The target is a bacterial DUF5615 domain-containing protein.

Target sequence: MQLLFDHNLSHCLMKTLADTYPSSNHLYLMKLDQVSDNIVWEIAKKQNYIIVTKDSDFNELLMIRGFPPKVIWIRSGNCSTKTIETLLRKNYEVIRSFAKDKSIGLLALC

Starting minibinder sequence: QRIGELELSPLDVDADGTPPVFLNFGNPRRRIEFTILDADGETITVTIENARLLDFDVERDADGRVTVRVRYELLQ

The two are predicted to dock like this:
Amino acid sequence: MQLLFDHNLSHCLMKTLADTYPSSNHLYLMKLDQVSDNIVWEIAKKQNYIIVTKDSDFNELLMIRGFPPKVIWIRSGNCSTKTIETLLRKNYEVIRSFAKDKSIGLLALC
Amino acid sequence: QRIGELELSPLDVDADGTPPVFLNFGNPRRRIEFTILDADGETITVTIENARLLDFDVERDADGRVTVRVRYELLQ
């Protein structure tokens, strides 16, 4: 499974999570941080990414278009990058099962 | 057209965040299912048959309790 981190998440997460999520990427590093959510959605679909975001904008695309791509929605409020790293590590097995489940498109992590 | 609303609140979570909330509304869009994993590792699953999702929110309050709200349209 591959995670795609939205621009409002630190791109350092790829390095700190490389042992757990080695195939992950970040919109800033892909030069996609200034493009529309529609373009990001289609790239994530085509390249088999799971979008990780703090925004609700991808949830609306998910409701209208369905998955793929799947979305992990971080609902932790004003959390540090370390808190997000810990949350993603703690939930690795849940996220792995989510990625493989053909019937589930959204995972909300609080 | 019949519009429904469901709220599960409060839901207790551990201090580290989570439970995960899983929503199934992509394929097929005639059934809404969401599952919450509580602090004891037990799952709570809610299913609304023959329904299309209109809106949802997941929110954690200052006490660490999780609220899931779902608005839906019942289909024929």

The structures and binding effects described here, however plausible, are computed predictions and have not been measured.

Trial 1 introduces V58T in binder strand 5 and ranks far lower than the starting design, which remains the template, the best design so far. V58 rests against target W73 and A108, and its backbone hydrogen-bonds to target R75. The variant cannot be placed reliably on the target. Threonine is close to valine in size, so its hydroxyl probably suits this nonpolar site poorly.

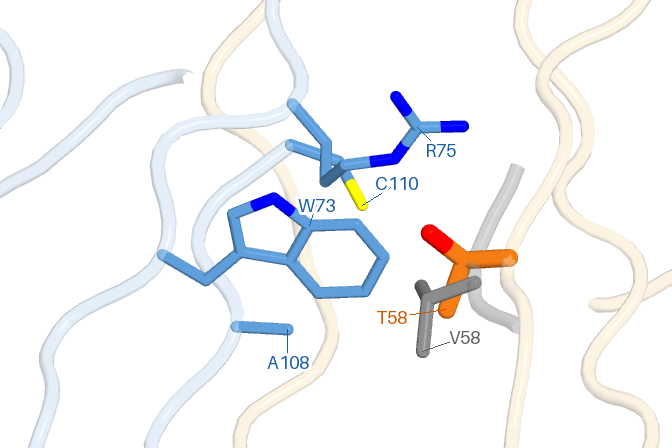
V58T overlaid on the template's pose, with the old side chain gray, the new one orange and target W73, R75, A108 and C110 blue. In every panel, a dashed line is a polar contact in that particular model; some don't hold up in repeat predictions, and the text doesn't count them.

Trial 2 pairs the loop substitutions T18G and R29L, and the ranking is essentially unchanged. T18 grazes target C110 and R29 hydrogen-bonds to the backbone of target I64, whereas neither replacement holds a contact. Both interactions appear dispensable here, and the template stays.

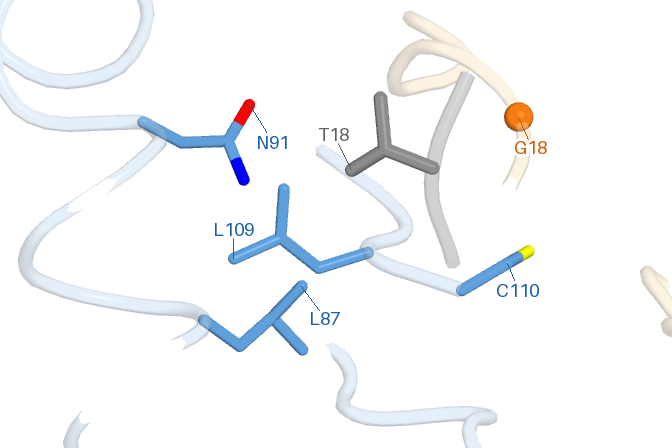
T18G near target L87, N91, L109 and C110.

In trial 3, D57I in strand 5 is expected to hurt greatly. D57 forms a salt bridge with target R75, which isoleucine cannot replace, and no dependable binding arrangement emerges. The charge pair probably helps anchor this strand.

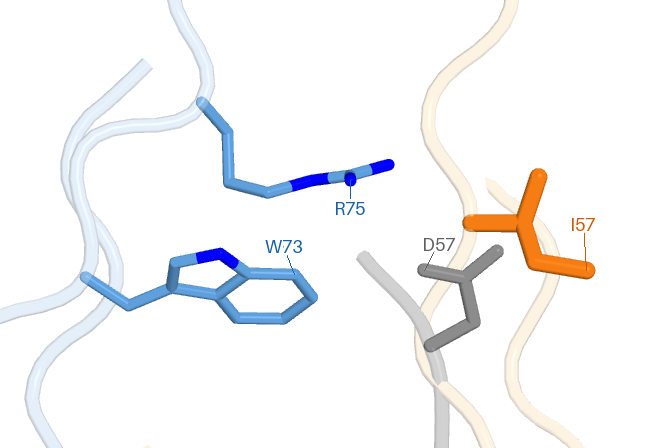
D57I beside target W73 and R75.

Trial 4 combines F22M in strand 2 with V58W and ranks far lower. In the template, F22 lies against target V94, I104 and L107, and V58 against target W73 and A108; the variant's placement is uncertain. Losing the aromatic ring at 22 or crowding the site at 58 could each be responsible.

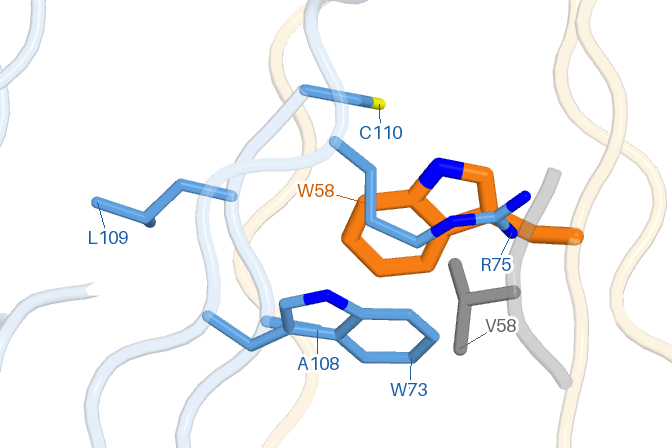
V58W among target W73, R75, A108, L109 and C110.

With P19V in trial 5, the modelled interaction gets much stronger. In strand 2, P19 only brushes target C110, while V19 packs against it and forms a backbone-to-backbone hydrogen bond. Valine has the amide hydrogen that proline lacks, which likely extends the strand pairing of binder V21 and L23 with target A108 and L106. Binder T18 gains contact with target L87 and L109, and binder P20 with L109, although binder F56 leaves target N59 and M63, and V58 leaves target W73. This variant becomes the template.

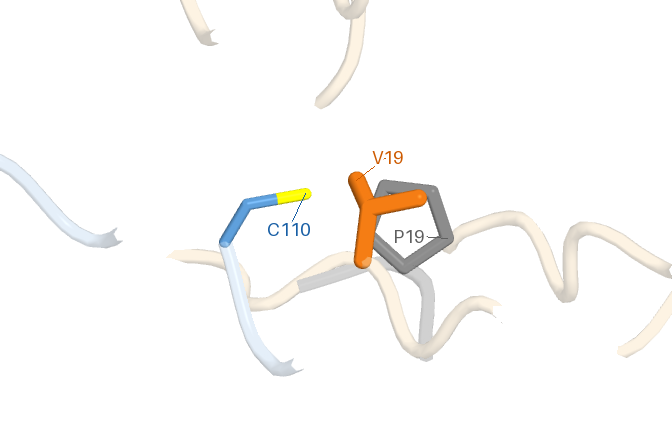
P19V next to target C110.

Trial 6 places F56H in strand 5, and the variant ranks lower. F56 contacts target W73 and L106. Histidine keeps the former and packs against and hydrogen-bonds to target N59, but loses L106. Other contacts also shift, but the new polar bond seems a poor trade for hydrophobic coverage.

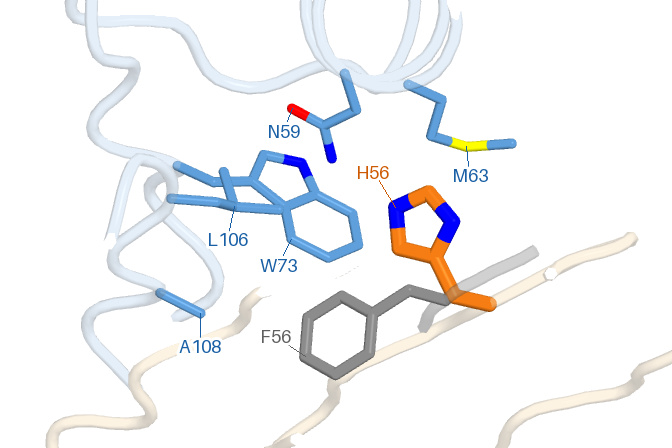
F56H with target N59, M63, W73, L106 and A108.

V19A, in trial 7, makes the modelled interaction much weaker. Alanine only skims target A108 and C110, losing the backbone hydrogen bond, and binder T18 parts from target L109. New salt bridges from binder D14 and D16 to target K90, plus a hydrogen bond from T18, do not compensate. An amide hydrogen alone thus seems insufficient; valine's branched, strand-favoring side chain may hold the backbone in position.

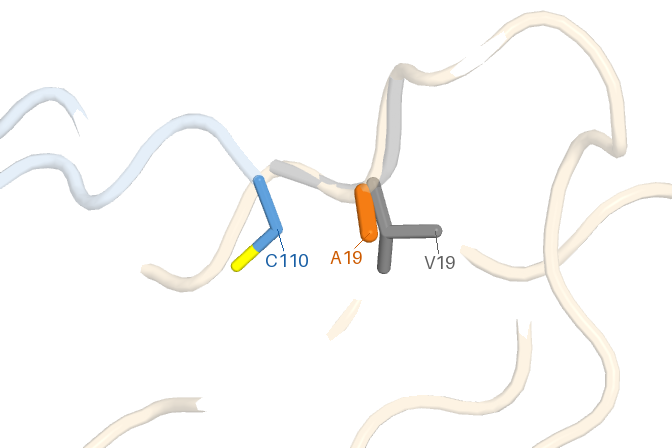
V19A next to target C110.

Trial 8 introduces S9T in a loop and P20F in strand 2, and the pair ranks higher. Binder position 9 makes no lasting contact with either side chain. P20 touches target V94 and L109, and the larger F20 also reaches N91 and L107. Binder L23 and F25 gain backbone hydrogen bonds with target G105 and S103, respectively, and F25 shifts from target M63 to F67. Binder N24 loses its hydrogen bond to S103, and T18 its contact with L109. Fuller packing and longer strand pairing plausibly explain the gain, though neither substitution is tested alone. Both enter the template.

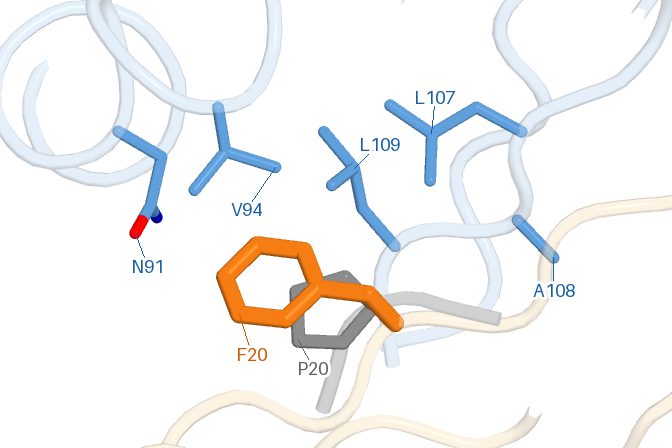
P20F among target N91, V94, L107, A108 and L109.

The strand 5 substitution R60E, in trial 9, is expected to hurt. Both side chains touch target C110, but arginine hydrogen-bonds to its backbone, while glutamate bonds to that of target G77. Because C110 ends the modelled chain, its terminal carboxylate may favor a positive neighbor.

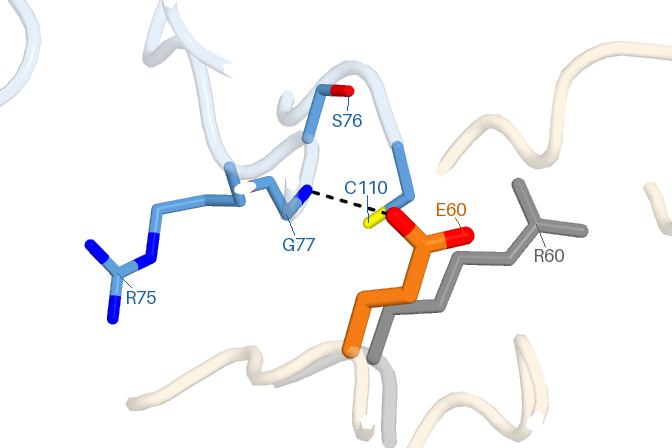
R60E near target R75, S76, G77 and C110.

Trial 10 tests V19L, which ranks lower. Leucine retains the backbone hydrogen bond with target C110, so the contacts do not explain the drop. Valine's greater preference for strands would fit its advantage over leucine, alanine and proline alike.

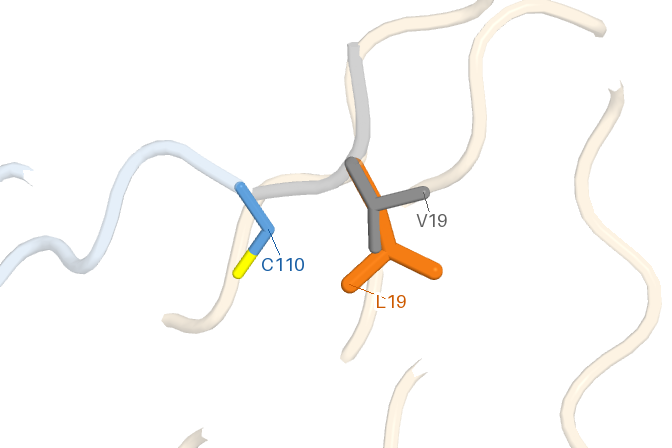
V19L next to target C110.

In trial 11, N24E in strand 2 leaves the modelled interaction about as strong as before and is not adopted. Asparagine and glutamate both lie against target S103, a contact apparently indifferent to the added charge.

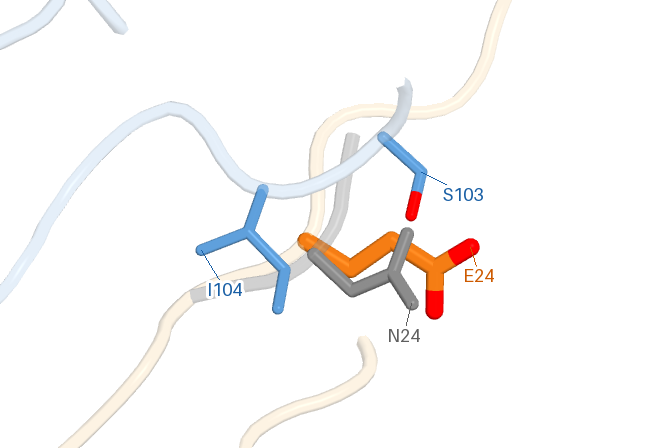
N24E beside target S103 and I104.

Trial 12 makes the loop substitution R29E, which is expected to help. Arginine's hydrogen bond to the backbone of target I64 disappears, and glutamate forms no persistent contact, so direct contacts do not account for the gain. R29L, alongside T18G in an earlier template, loses the same bond without benefit, suggesting a longer-range effect of negative charge. R29E is carried forward.

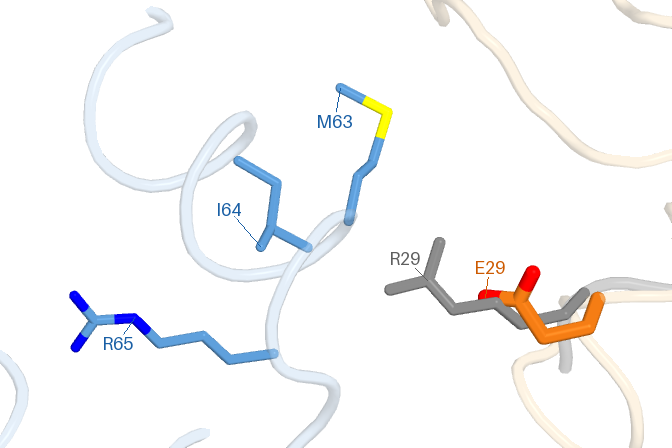
R29E near target M63, I64 and R65.

Trial 13 repeats N24E on the updated template, and the two designs rank about level. Contact with target S103 again persists with either side chain, and the template keeps N24.

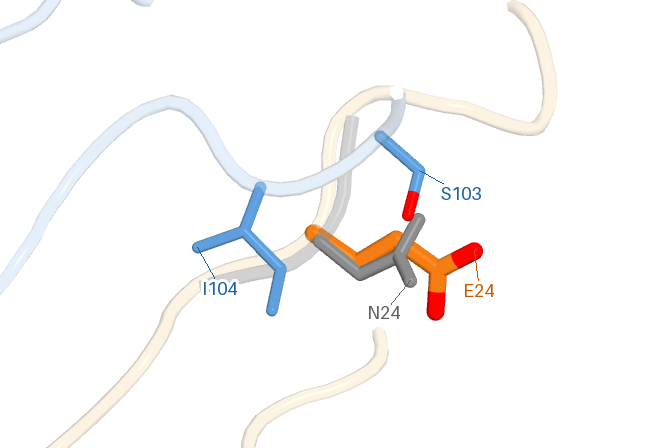
N24E with target S103 and I104.

The modelled interaction gets much weaker with F22V in trial 14. F22 spans target V94, F98, I104 and L107, of which valine reaches only I104. Binder F56 regains target W73, but the short side chain at 22 probably leaves too much of its hydrophobic patch uncovered.

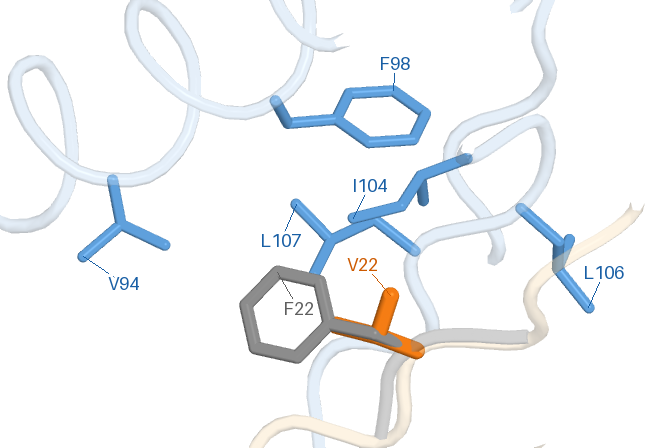
F22V among target V94, F98, I104, L106 and L107.

Trial 15 introduces L37V in strand 3, which is expected neither to help nor to hurt appreciably. Neither side chain engages the target consistently, which fits the neutral result, and the template is retained.

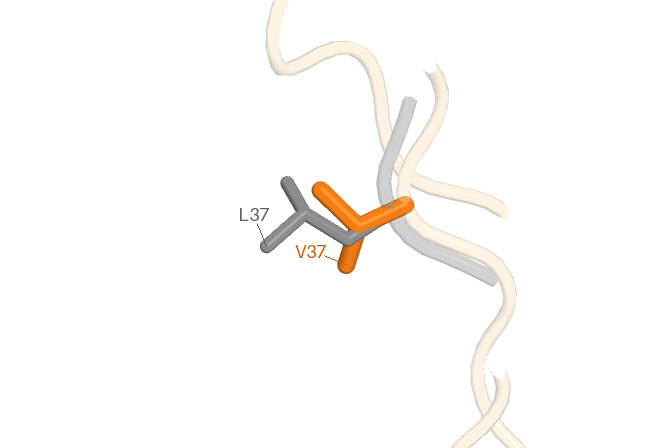
L37V, with no target residue close enough to draw.

In trial 16, T18L ranks lower. T18 touches target L87 from its loop; leucine keeps that contact and adds target L109, while binder V58 gains target C110. These added contacts do not explain the decline, though the loop may prefer a smaller or more polar residue.

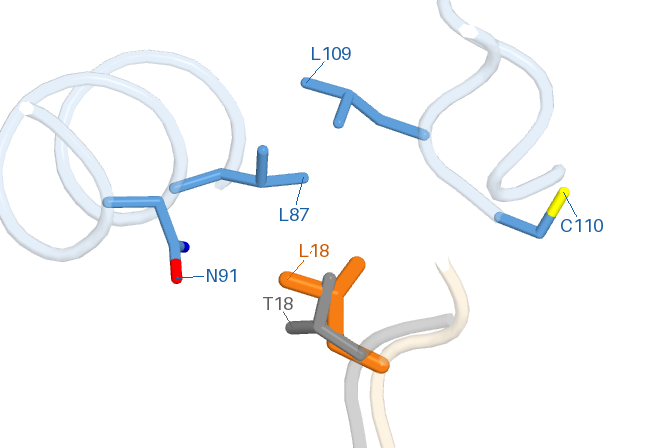
T18L near target L87, N91, L109 and C110.

The best design is the template from trial 12, carrying S9T, P19V, P20F and R29E. It ranks far higher than the start, and its interface is predicted with confidence.

Final binder sequence: QRIGELELTPLDVDADGTVFVFLNFGNPERRIEFTILDADGETITVTIENARLLDFDVERDADGRVTVRVRYELLQ

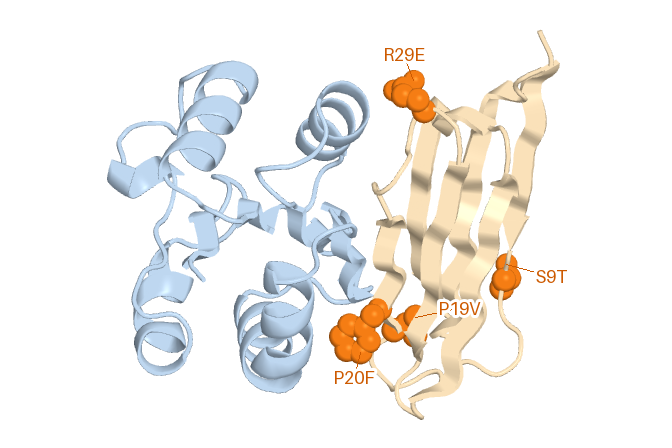
The final complex, with the target pale blue, the binder pale orange and side chains that differ from the start as orange spheres.

For this target, the predictions favor a binder whose backbone pairs with the stretch from target S103 to C110, here through binder V19, V21, L23 and F25. Position 19 does best with valine, ahead of proline, alanine and leucine. Position 22 favors a large aromatic side chain over target V94, F98, I104 and L107. Phenylalanine at 20 adds neighboring packing, although its benefit is seen only together with S9T. On binder strand 5, the preferred residues are a hydrophobic phenylalanine at 56, an aspartate at 57 facing target R75, a compact nonpolar valine at 58 and an arginine at 60 near target C110. Glutamate is favored over arginine at binder position 29, while 24 and 37 tolerate the substitutions tried. The predictions argue against shrinking binder residue 22, making 56 or 58 polar, removing the charge at 57, reversing it at 60, or placing leucine at 18.